A minibinder series against bacterial ribosomal protein bL9

The surface covered by this binder consisted of two helices, an adjoining loop and a short piece of strand on bL9, a protein of the bacterial large ribosomal subunit. The binder was a helical miniprotein of 73 residues.

Target sequence: MQVIFLQDVKNVGKKGQLKNVPDGYARNFLLARGLASAATPAAVSKVKQDEEKKKVQLALEKQEIQKLADALKDKKVVIKARAKDGKLFGSITQKEIVLEIRKQLGLIVSEKAITEGHIKELGERSMKISLDFGITATIAVTVEQA

Starting binder: MFKIKRVMRKFSKKDRKKFKKFLKEQGYEDYSDEEAVDKIYEIKKDKPDALENFVFYFLREYGIKDLLKELLQ

Structure prediction before any mutation:
Amino acid sequence: MQVIFLQDVKNVGKKGQLKNVPDGYARNFLLARGLASAATPAAVSKVKQDEEKKKVQLALEKQEIQKLADALKDKKVVIKARAKDGKLFGSITQKEIVLEIRKQLGLIVSEKAITEGHIKELGERSMKISLDFGITATIAVTVEQA
Amino acid sequence: MFKIKRVMRKFSKKDRKKFKKFLKEQGYEDYSDEEAVDKIYEIKKDKPDALENFVFYFLREYGIKDLLKELLQ
Repeated sequence: MQVIFLQDVKNVGKKGQLKNVPDGYARNFLLARGLASAATPAAVSKVKQDEEKKKVQLALEKQEIQKLADALKDKKVVIKARAKDGKLFGSITQKEIVLEIRKQLGLIVSEKAITEGHIKELGERSMKISLDFGITATIAVTVEQA
Repeated sequence: MFKIKRVMRKFSKKDRKKFKKFLKEQGYEDYSDEEAVDKIYEIKKDKPDALENFVFYFLREYGIKDLLKELLQ
């Protein structure tokens, strides 16, 4: 009997999954306890439509993340900090880098997208921005004497 | 841009409170709940990709799934 799970059932199925199970197990356990419903042709079609909608949604989100990566590409951010002999008194955190990206480029990037350590010295460097879906961008970050 | 504005107009009262909080986190001025949407729209209207990115990040970060879907249509 084909059933659609209404909730997760350990080692048997996940919520929303369409699966063929033994008839006795379906009737006496899954259906009787409201853990699944019988898979009508309409319910099967609905599950397939929902799966396709999820695929389309993820592709659109990936496309939006790619637009962000393209907007970041080859951009430069300049941060001024106090230093002695080229070494910063404090460090520049991922939070501060993200705020400067917003202020100077008008773009929002999550702190978690910056996986490199804090910046502790003056100078120029390339910084990798690790976005979702394996998409990356590289920006130039220059730290100058304040 | 018409799509982005339409999505922002659909922010509920709760969404507008979240958006105000989001704006403070992003370093914008302390706007009222009622002003915030219009102010950000006016600031970013000449850069539609930047506006879309801003709204996308807000909706995704605050889990506003229905409006996120509409934005990405």

All structures and binding effects described here were computed, not measured.

In the starting model, binder helix 4 spanned the site, from the target helix bearing Glu64 to the loop around Ile108 and the strand residue Asp132. Binder helix 2 and the loop after it met target Arg102 and Ile108, while helix 5 rested against target Leu60, Glu61 and Glu64. Each mutant was made from the running best, initially this design, and compared with it.

1. N53S was predicted to impair binding. Asn53, on binder helix 4, had made a hydrogen bond to the backbone of target Ile108, and with serine the binder could not be placed reliably. Serine can form hydrogen bonds too, but was probably too short to reach this partner.

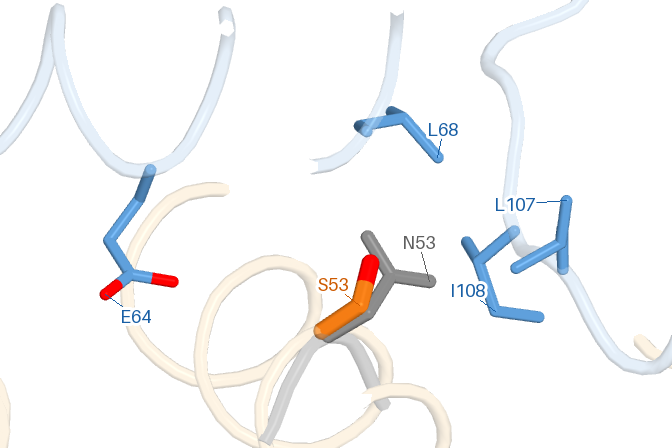
N53S is shown near target Glu64, Leu68, Leu107 and Ile108, with the old side chain gray, the new one orange and target residues blue. The close-ups each come from a single predicted structure, whose polar contacts are dashed; the description keeps to bonds found in a majority of the models.

2. The double mutant E52R/L72N was expected to reduce affinity. Glu52 of binder helix 4 had formed a salt bridge with target Lys67, and Leu72 of helix 5 had lain against target Leu60, Glu61 and Glu64. No dependable complex emerged. Either the charge reversal beside a lysine or the loss of a hydrophobic side chain could have been responsible.

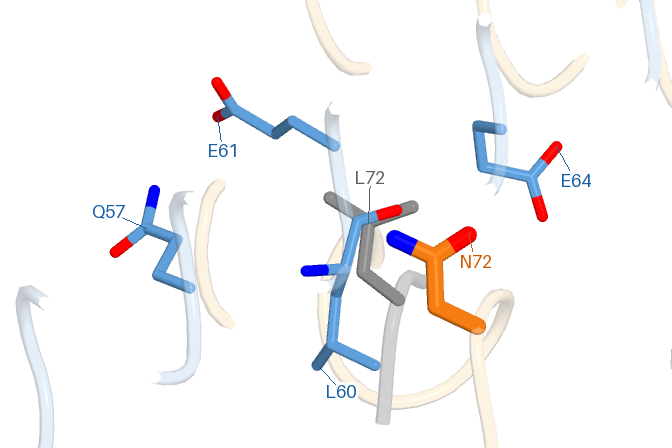
L72N is shown with target Gln57, Leu60, Glu61 and Glu64.

3. E52D left predicted binding about the same and was not kept. The shorter aspartate made no steady target contact, giving up the Lys67 salt bridge but also escaping the like charge of Glu64. Meanwhile binder Arg60 gained a salt bridge with target Glu61 and packing against Asp132. These changes may have roughly cancelled.

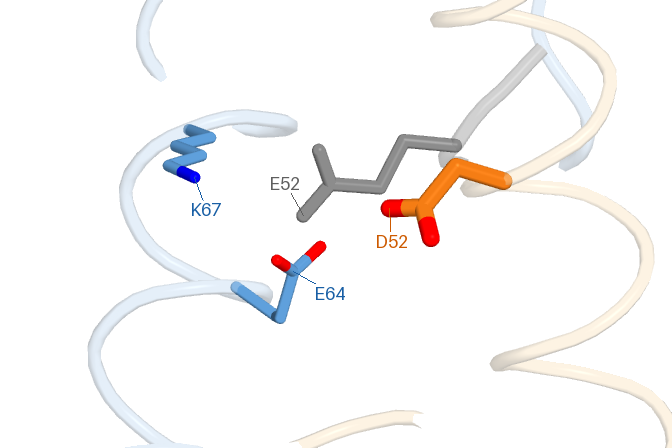
E52D appears beside target Glu64 and Lys67.

4. With Y28H, expected affinity was essentially unchanged, and tyrosine stayed. Tyr28, in a binder loop, had both leaned on target Arg102 and hydrogen-bonded to it, whereas histidine only grazed it. Those tyrosine contacts apparently contributed little in this background.

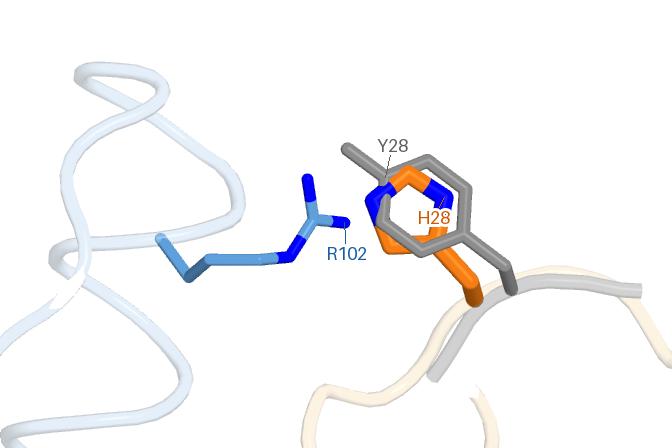
Y28H is shown next to target Arg102.

5. A50E/N53E was predicted to impair binding severely. On binder helix 4, Ala50 had just brushed target Gly106, and Asn53 had bonded to the Ile108 backbone. The mutant had no well-defined placement. Two carboxylates would be costly to desolvate against this loop and could not donate hydrogen bonds to its carbonyls, though their effects were not separated.

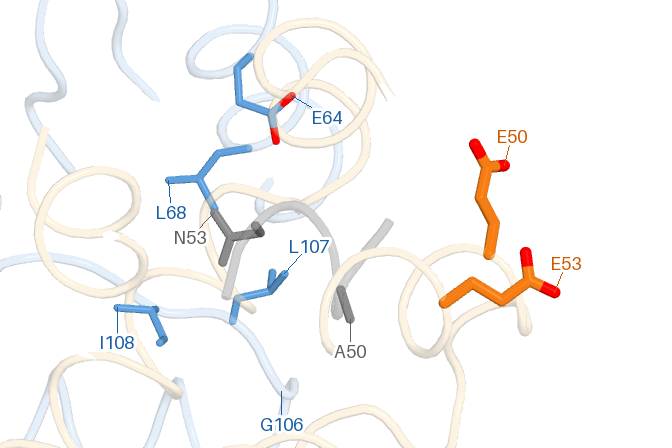
A50E/N53E is laid onto the earlier design's pose, with target Glu64, Leu68, Gly106, Leu107 and Ile108.

6. Reduced affinity was expected from L72S. The docking became uncertain, plausibly because a small polar serine could not replace the packing of binder Leu72 against target Leu60 and the aliphatic stems of Glu61 and Glu64. Changing this leucine was therefore costly even with binder Glu52 intact.

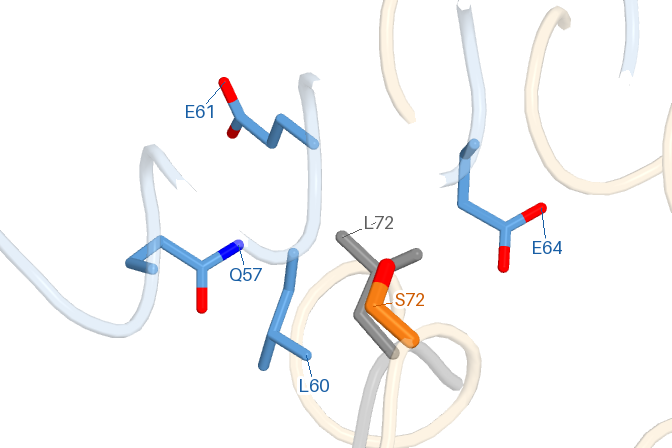
L72S is drawn with target Gln57, Leu60, Glu61 and Glu64.

7. N53K was predicted to impair binding greatly, and gave no trustworthy model of the complex. Lysine can donate hydrogen bonds, but is long and charged. Taken with the serine result, this suggested that the backbone of target Ile108 favored a neutral partner of asparagine's reach.

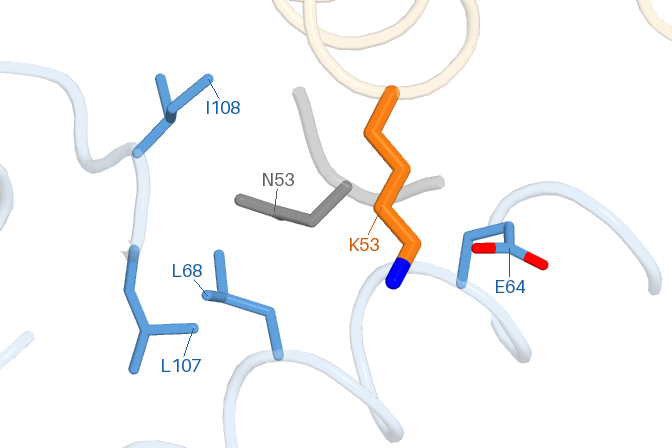
N53K is shown among target Glu64, Leu68, Leu107 and Ile108.

8. For L72T, the prediction was impaired binding. Threonine offers one more methyl group than serine, yet the binder again lacked a reliable position. Every small polar residue tried here probably fell short of the patch around target Leu60 that leucine had covered.

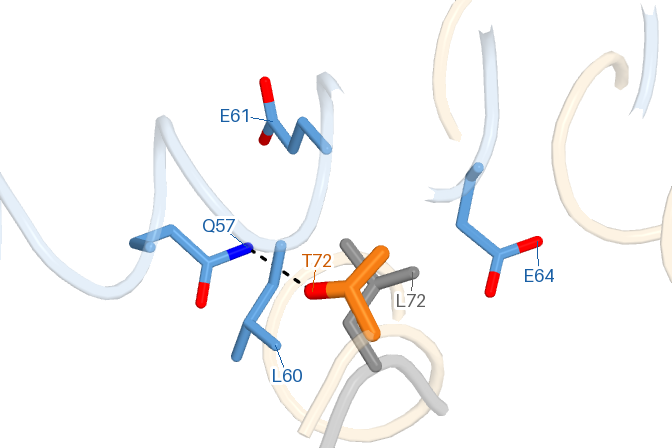
L72T appears with target Gln57, Leu60, Glu61 and Glu64.

9. F54L was expected to enhance affinity and became the running best. Both side chains packed against target Ile108 from binder helix 4, and the smaller leucine may have fitted that branched neighbor better than a rigid ring. Elsewhere, binder Arg60 gained a salt bridge to target Glu61, and binder Tyr28 lost its hydrogen bond to target Arg102. The same bridge had appeared with E52D without a net benefit, so it was not a clear explanation.

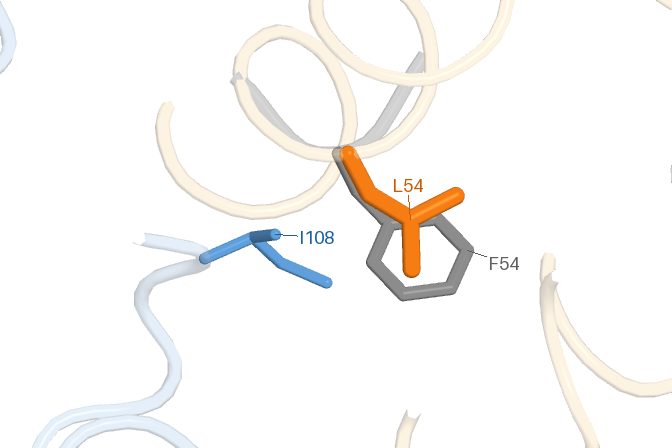
F54L is shown against target Ile108.

10. F22V/Q26Y, both on binder helix 2, was predicted to impair binding. Tyr26 preserved the glutamine's backbone hydrogen bond to target Arg102 and its contact with Ile108, adding packing against Arg102 and Gly106 and a hydrogen bond to the Gly106 backbone. Binder residue 22 only skimmed target Ile108 before and after, while binder Phe56 lost contact with target Glu61. The contacts did not readily explain the decline; valine, a smaller residue and a poor helix former, may have weakened the binder's own fold.

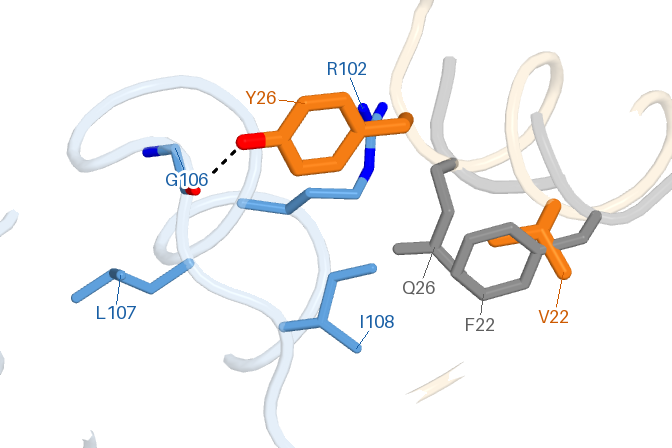
F22V/Q26Y is shown with the old binder laid onto the new pose, near target Arg102, Gly106, Leu107 and Ile108.

11. A large reduction in affinity was expected for Y28W. Binder Tyr28 had still rested on target Arg102, but with tryptophan no convincing arrangement was found. Since histidine had been tolerated earlier, the bulky indole was the likely difficulty in this loop.

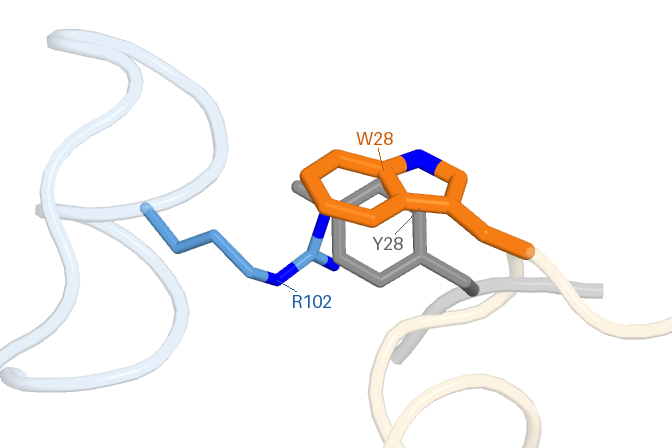
Y28W is drawn beside target Arg102.

12. A50Q was predicted to improve binding greatly, and was carried forward with F54L. Where alanine had hardly reached target Gly106, binder Gln50 lay against it and hydrogen-bonded to the backbone of target Leu105. A neutral amide seemed well suited to the end of this target helix, where backbone carbonyls often lack helical partners.

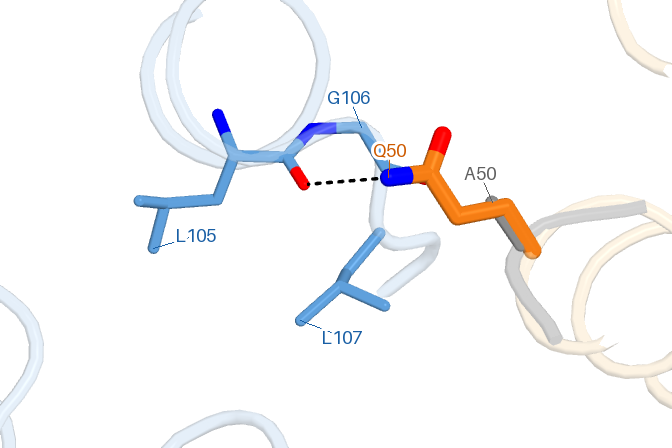
A50Q is shown with target Leu105, Gly106 and Leu107.

13. Y28D/R60N was expected to reduce affinity sharply. Binder Tyr28 had packed against target Arg102, and Arg60 on helix 4 had formed salt bridges with target Glu61 and Asp132. The mutant could not be docked with confidence. Removing a long cation from between two acids was a plausible cause, but losing the aromatic ring may also have mattered.

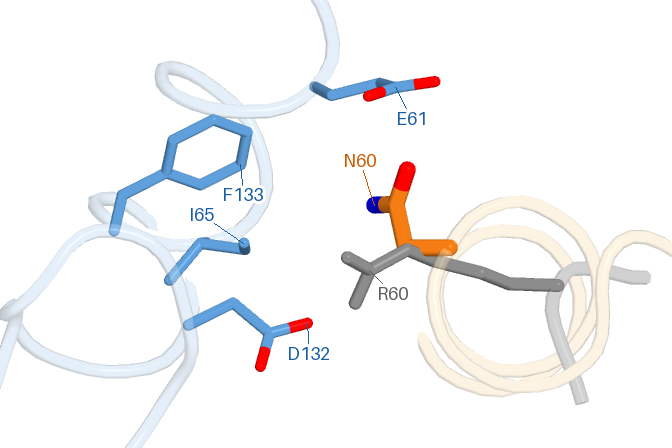
R60N appears with target Glu61, Ile65, Asp132 and Phe133.

14. Binding was predicted to be strongly impaired by L54K. Binder Leu54 had sat against target Ile108, and with lysine the binding mode was unresolved. This spot had accepted both phenylalanine and leucine, so the penalty probably came from putting a charge into a hydrophobic contact.

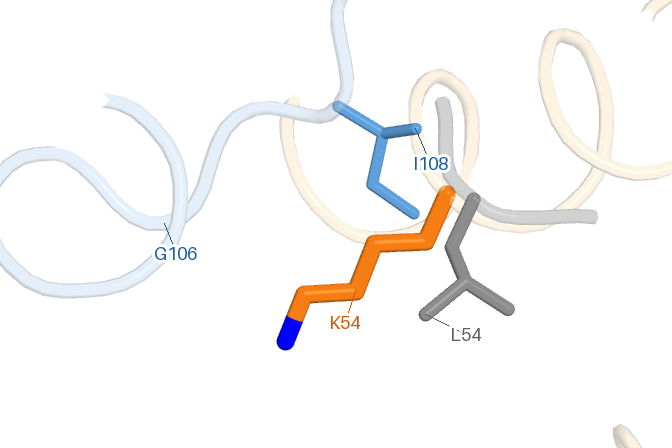
L54K is shown near target Gly106 and Ile108.

15. Q50M was expected to reduce affinity. Methionine still covered target Gly106 but lost the hydrogen bond to the Leu105 backbone. Because the two side chains are similar in length, the comparison suggested that binder Gln50 contributed through its amide as well as by filling space.

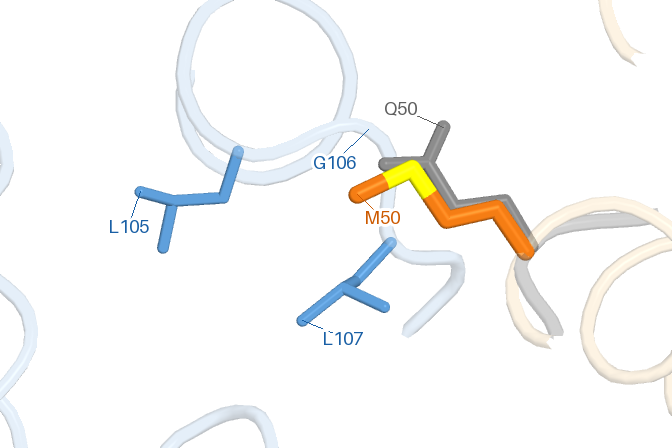
Q50M is drawn with target Leu105, Gly106 and Leu107.

16. Q26Y/Y57V was predicted to improve binding and became the running best. On binder helix 2, Tyr26 retained the backbone hydrogen bond to target Arg102 and the contact with Ile108, and now also reached Val98. On helix 4, Val57 packed against target Ile108 as tyrosine had. Q26Y had accompanied a decline when paired with F22V, so the partner mutation evidently mattered. A smaller residue 57 may have made room for the new ring, but neither mutation was tested alone.

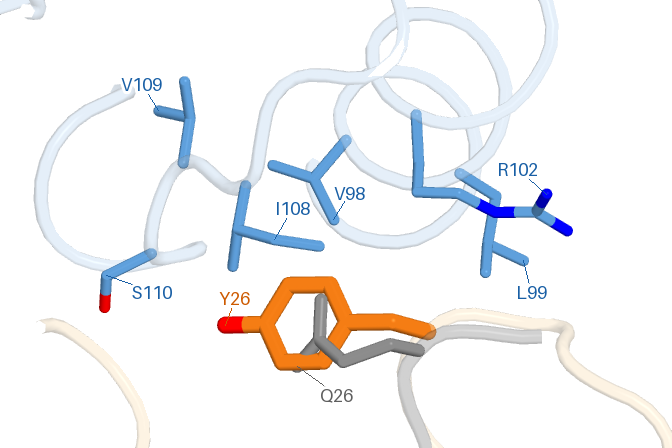
Q26Y is shown with target Val98, Leu99, Arg102, Ile108, Val109 and Ser110.

17. K44G/F56W was expected to reduce affinity and was set aside. Lys44 of binder helix 3 had made only glancing contact with target Gly106, and glycine made no lasting contact. On helix 4, Trp56 kept the phenylalanine's packing against target Glu64 and Ile65 but not Glu61, which also lost its salt bridge to binder Arg60. The larger ring may have disturbed that corner, or glycine may have loosened helix 3.

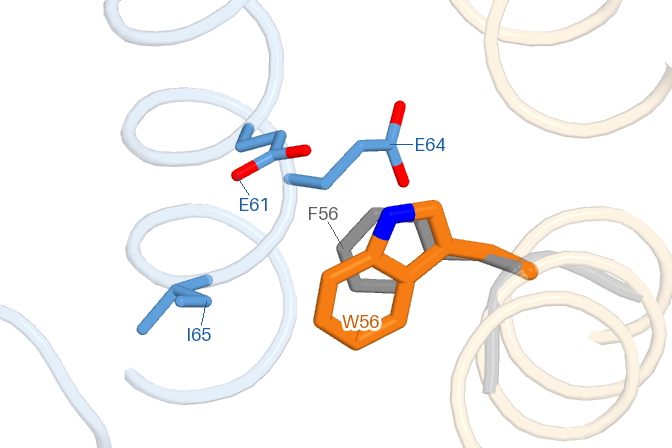
F56W appears with target Glu61, Glu64 and Ile65.

The best design overall was mutant 16, carrying Q26Y/A50Q/F54L/Y57V relative to the start. Its interface was modelled with confidence, and its predicted binding was far better than that of the starting design.

Final binder: MFKIKRVMRKFSKKDRKKFKKFLKEYGYEDYSDEEAVDKIYEIKKDKPDQLENLVFVFLREYGIKDLLKELLQ

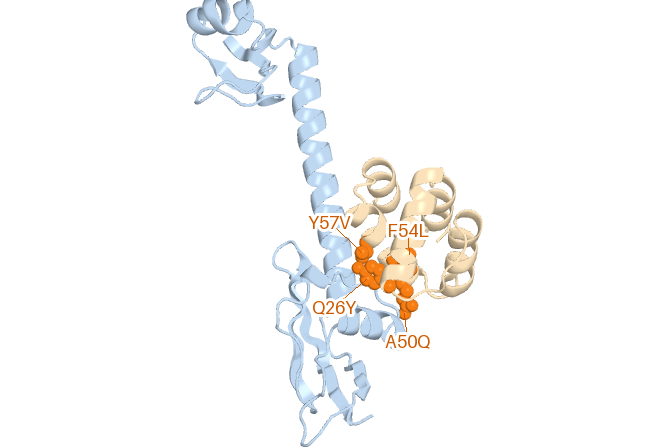
The whole final complex is shown with the target pale blue, the binder pale orange and side chains that differ from the start as orange spheres.

Overall, the predictions favored a binder that surrounded target Ile108 with hydrophobic surface and offered neutral amides to the nearby backbone. Binder Phe22, Tyr26, Leu54 and Val57 supplied that surface, with leucine preferred over phenylalanine at 54, and Tyr26 and Val57 supported only as a pair. The amides were binder Gln50, bonded to target Leu105, and binder Asn53, bonded to target Ile108. Along the acidic target helix, the favored design kept binder Phe56 and Leu72 for packing and Arg60 to bridge target Glu61 and Asp132. Binder position 52 tolerated either acid, and position 28 tyrosine or histidine.

The predictions disfavored lysine at binder position 53 or 54, serine at 53, methionine in place of Gln50, small polar residues at 72 and tryptophan at 28. Acids at 28, 50 and 53, arginine at 52, asparagine at 60, valine at 22, glycine at 44 and tryptophan at 56 also warranted caution, although each was tested only alongside another mutation.